# Antibody Fv variants against a Hyphomicrobiales surface antigen domain-containing protein

Target, the surface antigen domain-containing protein: MDDEDRRRAYEAQMAALETGRSGAPVSWRNPDSGRYGTIVPGPAYDQGGHNCRQFTHTIYIDGTPQTARGTACRNPDGSWTPVG

Starting Fv, numbered sequentially along each chain: VH: QVQLVQSGAEVKKPGSSVKVSCKASGGTSSNYSIHWVRQAPGQGLEWMGGIAPSFGITDYNQRFKGRVTITADESTSTAYMELSSLRSEDTAVYYCARAFGIFFLGAGFDYWGQGTLVTVSS VL: DIVMTQTPLSLSVTPGQPASISCRSSQSLVLGYGYNSLHWYLQKPGQSPQLLIYFASKRFSGVPDRFSGSGSGTDFTLKISRVEAEDVGVYYCMQDLDKPYTFGQGTKLEIK

Computed backbone of the complex, before any changes:
């Protein structure tokens, strides 16, 4: 994945975690590489005093989807740290 | 607790290949990548490349110009790094490291393997 | 390639005193949302590197609060408020904004 793919995916993931509705996809696309993806955040929940969300990220490579899942928790400074 | 365990030390002749394994355990996320970083004796750290197993995406440091091949087997949670056409300058400790959040971009390498010494000598 | 330059390359510190290590990048490491793709590692003698600070300023799990990171753009600092014997080793900064990912030369910390 090229560096522009990573930057666009990062921005979409931050948007999904910070403001995305549970179950609502947030998309990214790199027109130069032809790659694109969607992040689907889950509902926010409390863990150890932190606001956390599960998410899935699907990337389309040559029309074939590949999916990963993870969890991130919001820090007091508004950033998100992956967990697990 | 995330843990990375690497295969054992190897002694190789110039011109041959080495394949080092890195088994990951204890993690719950599939949104990660495994990277390979080497350290020649008395030297600093050099990134070689990485793989995001769930996406089948690999990235390489172009300095190695196709001598390195990185693969993964999700069924065993194991990543592999193969370095071909070995030279004496490839003598180094080879580490695998996990980057959680390849799509959280640059959270760094949070867990590292114990390292694998590869010695290339005539 | 983004070049990472650390200063000093060697540092000798009396126990209990502060230490400061600088890392400068040849290009801005700003990623967006105020993040910088700059991370600090400690490699203790005979061990693998371990993550200390990520995104320039965030302490990794289990890292003592005497470690702190700061900086943005091209200039970054790792500080140890009170050096302890267990802090000896080589400190590396690393960027993972653009490939190839690159490390600083390392700063060796010793107790005097």
């Amino acid at each position: 994945m090229d560096d522009e793919d990573r930057r666009r995916a990062y921005e979409a993931q931050m948007a999904a975690l910070e403001t995305g509705r549970s179950g609502a996809p947030v998309s990214w696309r790199n027109p130069d590489s032809g790659r694109y993806g969607t992040i689907v955040p889950g509902p926010a929940y409390d863990q150890g005093g932190h606001n956390c969300r599960q998410f899935t990220h699907t990337i389309y490579i040559d029309g074939t989807p590949q999916t990963a899942r993870g969890t991130a928790c919001r820090n007091p400074d508004g950033s998100w740290t992956p967990v697990g | 607790q995330v843990q990375l365990v690497q295969s054992g030390a190897e002694v190789k002749k110039p011109g041959s290949s080495v394949k080092v394994s890195c088994k990951a355990s204890g993690g719950t996320s599939s949104n990660y990548s495994i990277h390979w970083v080497r350290q020649a004796p008395g030297q600093g750290l050099e990134w070689m490349g990485g793989i995001a197993p769930s996406f089948g995406i690999t990235d390489y440091n172009q300095r190695f110009k196709g001598r390195v091949t990185i693969t993964a087997d999700e069924s065993t949670s194991t990543a592999y790094m193969e370095l071909s056409s070995l030279r004496s300058e490839d003598t180094a400790v080879y580490y695998c490291a996990r980057a959680f959040g390849i799509f959280f971009l640059g959270a760094g390498f949070d867990y590292w393997g114990q390292g694998t010494l590869v010695t290339v000598s005539s | 390639d983004i070049v990472m330059t650390q200063t000093p390359l060697s540092l000798s510190v009396t126990p209990g005193q502060p230490a400061s290590i600088s890392c400068r990048s040849s290009q801005s490491l700003v990623l967006g949302y105020g993040y910088n793709s700059l991370h600090w590692y400690l490699q203790k003698p005979g061990q693998s590197p371990q993550l200390l600070i990520y995104f320039a300023s965030k302490r990794f799990s289990g890292v003592p609060d005497r470690f702190s990171g700061s900086g943005s753009g091209t200039d970054f600092t790792l500080k140890i408020s009170r050096v302890e014997a267990e802090d000896v080793g080589v400190y590396y900064c690393m960027q993972d904004l653009d490939k190839p990912y690159t490390f600083g030369q390392g700063t060796k910390l010793e107790i005097k």

The structures and binding effects below are a prediction model's presumably reasonable guesses, and none was measured.

## 1. Heavy R98N + light Y54N

The predicted verdict on heavy R98N + light Y54N was neutral, so the starting design remained the current lead. Heavy R98 had hydrogen-bonded to the backbone of target G84, and light Y54, a framework residue, to target T81. Neither of the shorter asparagines held a steady contact. New bonds from heavy S29 and light Y33 to the backbones of target G84 and E11, respectively, may have compensated.

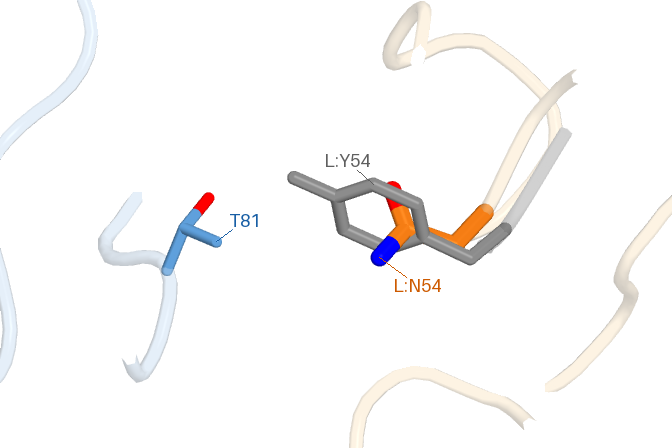
Light Y54N beside target T81, with the old side chain gray, the new one orange and the target blue. The close-ups each come from a single predicted structure, whose polar contacts are dashed; a bond that most other predictions lack is treated as absent in the text.

## 2. Heavy S54Y + light K58P

For heavy S54Y + light K58P, the model predicted severely impaired binding. Heavy S54 in CDR-H2 had rested against target A68, while light K58 in CDR-L2 formed a salt bridge with target D77 and touched S79. The variant could not be placed reliably. Tyrosine may have crowded a tight spot, and proline could not supply the salt bridge, but their effects were not separated.

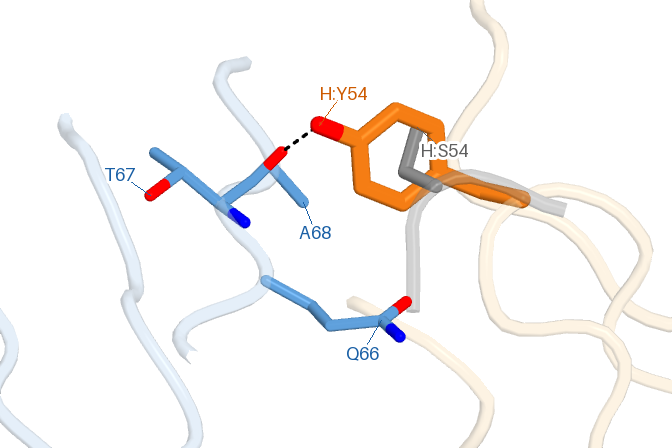
Heavy S54Y beside target Q66, T67 and A68.

## 3. Heavy S30Y + heavy N31W

Heavy S30Y + heavy N31W amounted to a downgrade in predicted binding. Both original CDR-H1 residues had made backbone-to-backbone hydrogen bonds with R69 on a target strand, and heavy N31 also lay against target F55 and A68. No trustworthy pose emerged. Backbone pairing needs a close approach, which two large rings plausibly obstructed.

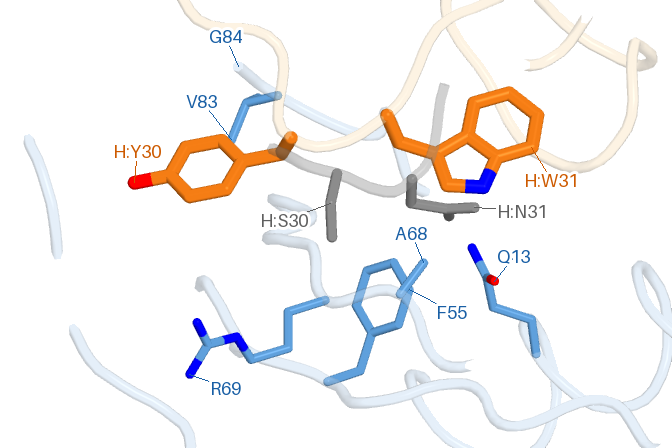
Heavy S30Y + heavy N31W near target F55, A68, R69 and G84.

## 4. Heavy S30W + light K99R

Predicted binding after heavy S30W + light K99R was far worse than that of the current lead. Heavy S30 had paired with target R69, and light K99 in CDR-L3 had hydrogen-bonded to target M1 and D3. The new geometry was too uncertain to read. Bulk at heavy 30 was again a suspect, although the arginine, despite keeping the charge, could also have contributed.

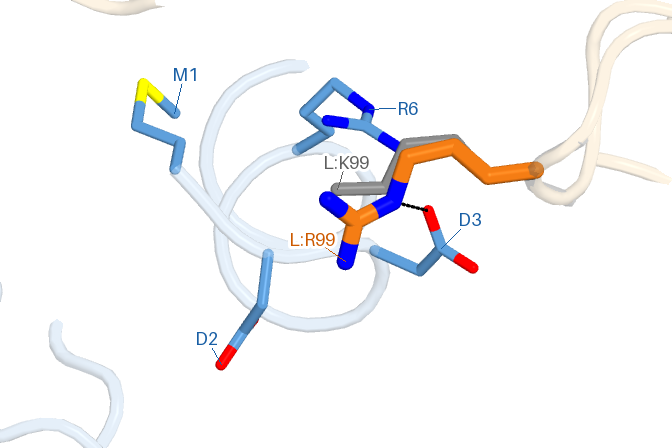
Light K99R beside target M1, D2, D3 and R6.

## 5. Heavy R98S + heavy F100I + light K58L

Relative to the current lead, heavy R98S + heavy F100I + light K58L greatly weakened the modelled association. The changes removed the side chains that had bonded to target G84, covered P82 and paired with D77, respectively. Without a dependable pose, blame was hard to assign, though this candidate and candidate 2 both gave up the same salt bridge.

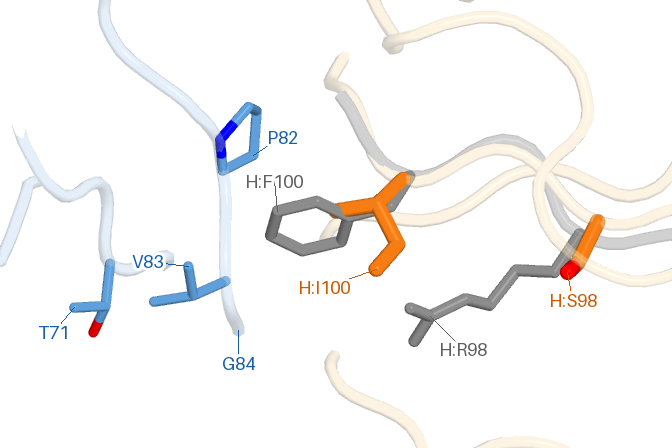
Heavy R98S + heavy F100I near target P82, V83 and G84.

## 6. Light G32K + light K99L

The light G32K + light K99L variant was predicted to bind better and became the current lead. Where glycine had made no lasting contact, light K32 in CDR-L1 lay against E11 on the target helix, a plausible home for a positive charge. Light L99 lost the bond to target M1 but kept its backbone bond to D3, which needed no lysine. Heavy F100 also gained contact with target T81, and heavy I102 with Q13. Either change could have driven the gain.

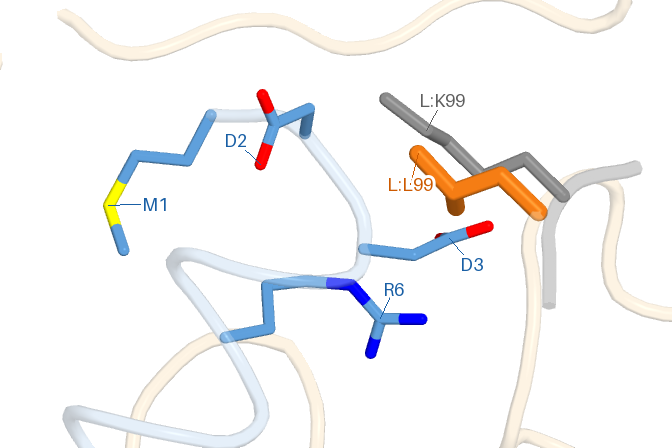
Light K99L beside target M1, D2, D3 and R6.

## 7. Heavy D59L + light Y35K

The computed verdict on heavy D59L + light Y35K was a loss. Heavy 59 only grazed target M1 with either side chain. Light Y35 had packed against target Y10 and S79 and hydrogen-bonded to the W80 backbone, whereas lysine merely brushed the first two and lost the bond. The missing ring and hydroxyl seemed the likelier cause.

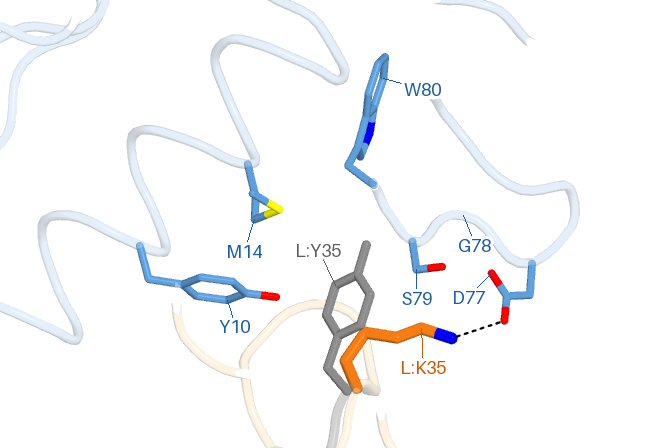
Light Y35K near target Y10, M14, S79 and W80.

## 8. Heavy I102D + light D96R

For heavy I102D + light D96R, the model returned sharply impaired binding. Heavy I102 in CDR-H3 had packed against target Q13 and P82. Aspartate offered only a hydrogen bond to Q13, probably at the cost of partly burying a charge. Light D96 had lightly touched target R6, while arginine found no steady partner and may have been repelled. Heavy L105 also left target R6 and R7 for P82, and a new salt bridge from heavy D59 to target R6 did not rescue the candidate.

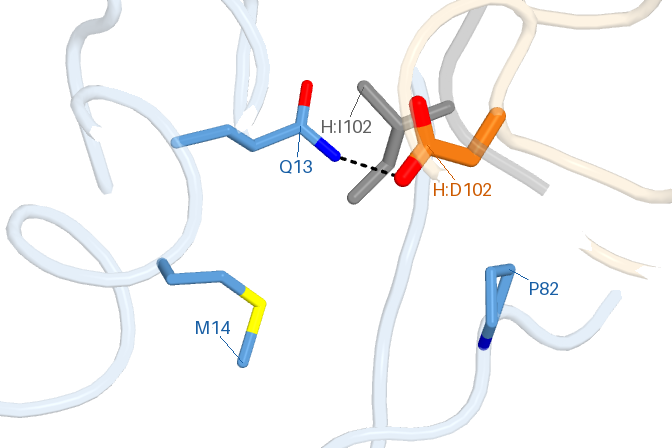
Heavy I102D beside target Q13, M14 and P82.

## 9. Heavy S54T + heavy D59S + heavy L105T

Relative to the current lead, heavy S54T + heavy D59S + heavy L105T strengthened the predicted association, and all three were carried forward. Heavy T54 stayed against target A68. Heavy S59 hydrogen-bonded to the backbone of target M1, which aspartate had scarcely reached, and neighbouring heavy T58 added a backbone pairing there. Heavy T105 gave up leucine's contacts with target R6, R7 and Y10, while heavy F100 traded target T81 for F55 and heavy I102 traded Q13 for I59. The firmer hold on target M1 may have outweighed the lost packing.

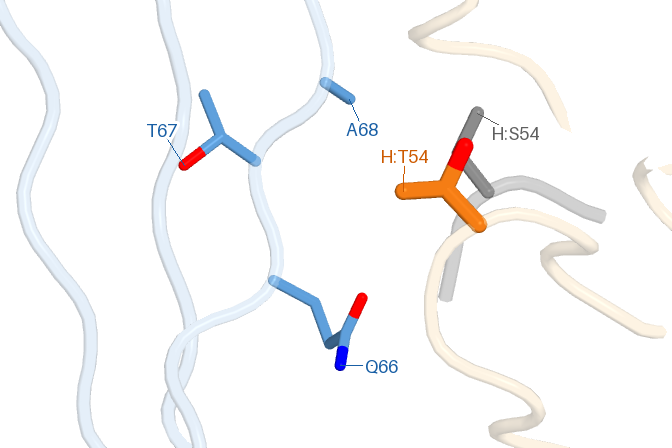
Heavy S54T beside target Q66, T67 and A68.

## 10. Heavy F100N + heavy T105L

Heavy F100N + heavy T105L was an upgrade to predicted binding and became the current lead. Heavy N100 gave up phenylalanine's contact with target F55 but stayed on P82 and added a hydrogen bond to the V83 backbone, a natural partner for an amide. The restored heavy L105 packed against target Y10 and M14, where threonine had held nothing. Heavy F104 also gained target A9, Q13 and H57, although heavy I102 left target I59 and light Y35 left target Y10. The new bond and the hydrophobic cover on the helix could both have helped.

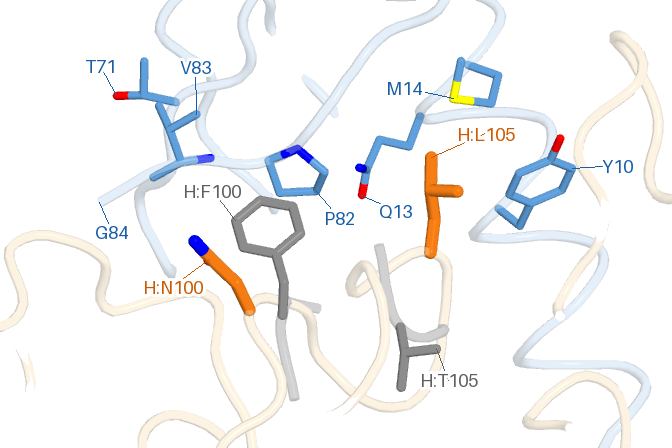
Heavy F100N + heavy T105L near target Y10, M14, P82 and V83.

## 11. Heavy I57L + heavy N100F + light D98E

Modelled binding after heavy I57L + heavy N100F + light D98E was worse than that of the current lead. Heavy L57 kept isoleucine's contacts with target M1 and I61, and light E98 still put a negative charge near target D3. Heavy F100 lost the bond to target V83 and only skimmed P82, while heavy F104 came away from target A9 and H57. This mirrored candidate 10 and suggested, without isolating it, that the asparagine mattered.

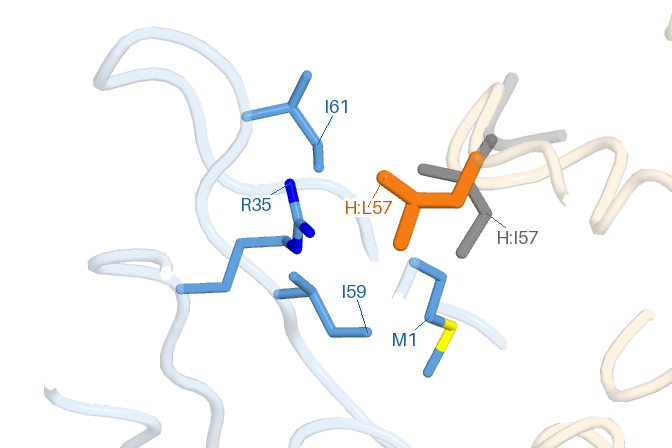
Heavy I57L near target M1, I59 and I61.

## 12. Heavy R98S + light Y101K

The heavy R98S + light Y101K variant was expected to bind far worse. Light Y101 in CDR-L3 had both packed against and hydrogen-bonded to target R6, and lysine replaced this with an encounter between positive charges. Heavy S98 lost the bond to target G84, and the bond from heavy N100 moved from target V83 to P82. Since losing heavy R98 had been tolerated in candidate 1, repulsion at target R6 looked the stronger explanation.

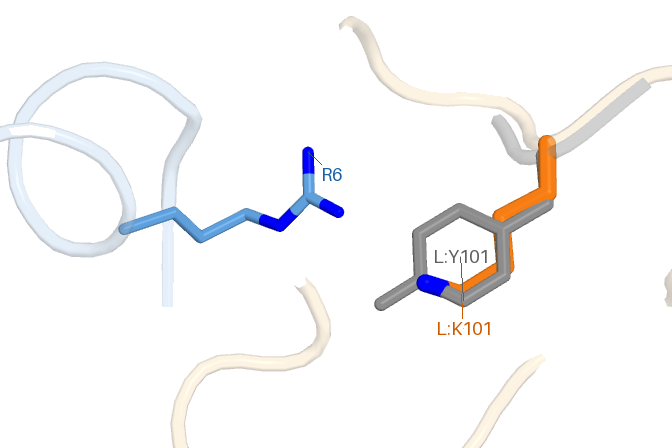
Light Y101K beside target R6.

## 13. Heavy R98T + heavy A107W + light D98R

For heavy R98T + heavy A107W + light D98R, the predicted verdict was a loss. Heavy W107 kept alanine's contact with target P82 and added M14 and a bond to the W80 backbone. Light R98 lay against target D3 without the former charge conflict. However, heavy T98 lost target G84, heavy N100 its bond to V83, and heavy F104 its contact with Y10. The tryptophan may have disturbed its own loop, but the contacts did not settle the cause.

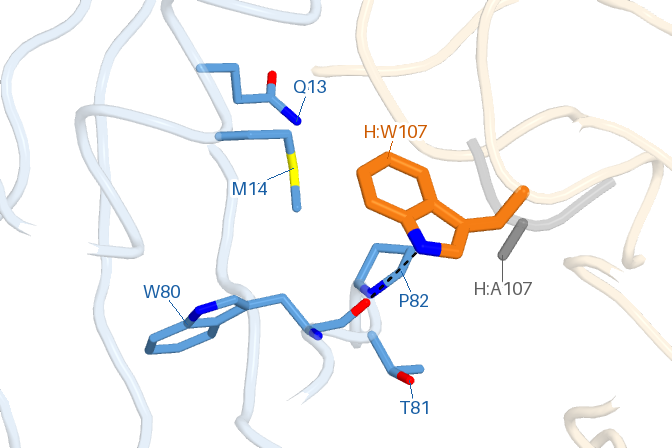
Heavy A107W near target M14, W80 and P82.

## 14. Heavy S30A + light D98S

The model's answer for heavy S30A + light D98S was impaired binding. Heavy A30 kept the contact with target A68 and the backbone pairing with R69, but lacked the hydroxyl for serine's additional bond to that backbone. Light S98 replaced the charge conflict at target D3 with a hydrogen bond, while heavy F103 moved from target R6 to H57 and I59. The lost hydroxyl or the looser hold on target R6 may have been responsible.

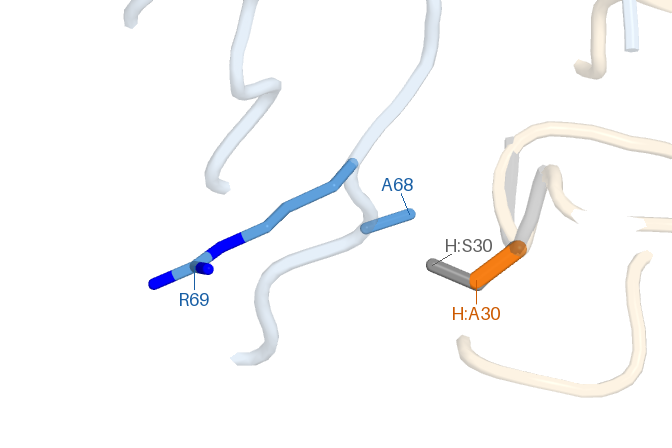
Heavy S30A beside target A68 and R69.

## 15. Heavy I57R + heavy I102A + heavy F103L

Heavy I57R + heavy I102A + heavy F103L was a large downgrade to computed binding. Heavy R57 exchanged hydrophobic contacts with target M1 and I61 for a position near the like-charged R6. Heavy A102 lost target H57 and made only glancing contacts, and heavy L103 left target R6 for a patch including M14, W80 and P82. The whole pose shifted, breaking the bonds from heavy S29 and N31 to target R69. The new packing apparently could not replace those anchors.

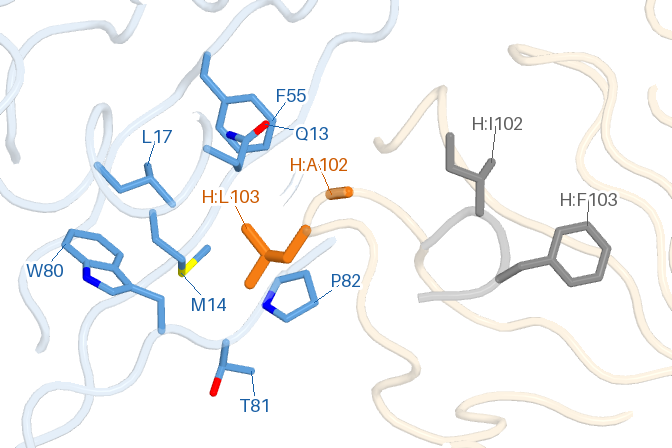
Heavy I102A + heavy F103L near target Q13, M14, W80 and P82, with the old binder laid onto the new pose.

## The final design

The best design was candidate 10, which was predicted to bind far better than the start. It carried heavy S54T + heavy D59S + heavy F100N + light G32K + light K99L, with heavy 105 back at leucine.

Final Fv: VH: QVQLVQSGAEVKKPGSSVKVSCKASGGTSSNYSIHWVRQAPGQGLEWMGGIAPTFGITSYNQRFKGRVTITADESTSTAYMELSSLRSEDTAVYYCARANGIFFLGAGFDYWGQGTLVTVSS VL: DIVMTQTPLSLSVTPGQPASISCRSSQSLVLKYGYNSLHWYLQKPGQSPQLLIYFASKRFSGVPDRFSGSGSGTDFTLKISRVEAEDVGVYYCMQDLDLPYTFGQGTKLEIK

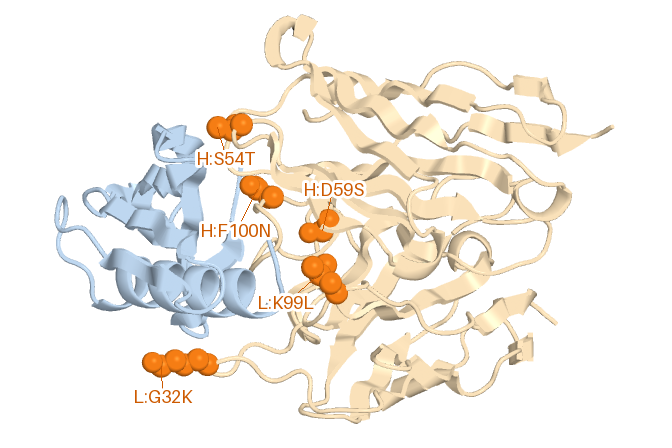
The final complex, with the target pale blue, the binder pale orange and side chains differing from the start as orange spheres.

## What this target wants from a binder

Along the target strand at A68 and R69, the predictions favored compact polar residues: serine at heavy 30, asparagine at heavy 31, and threonine or serine at heavy 54. Nearby, hydrophobic heavy F55 and I57 covered target I59 and I61. Small hydrogen-bonding side chains suited the target's two ends, with heavy S59 at M1 and heavy N100 at V83.

Around the target helix, the favored designs kept hydrophobic residues at heavy 102 to 104, and the best had leucine at heavy 105. They also had lysine at light 32 beside target E11, leucine at light 99 beside D3, and tyrosines at light 35 and 101 bonding to target W80 and R6. Light K58 supplied the salt bridge to target D77.

Because changes always came in groups, these single-position preferences remained inferences. The predictions disfavored candidates with large rings against the target strand, positive charges facing target R6, an acid at heavy 102, or extra contacts gained while established backbone hydrogen bonds were lost.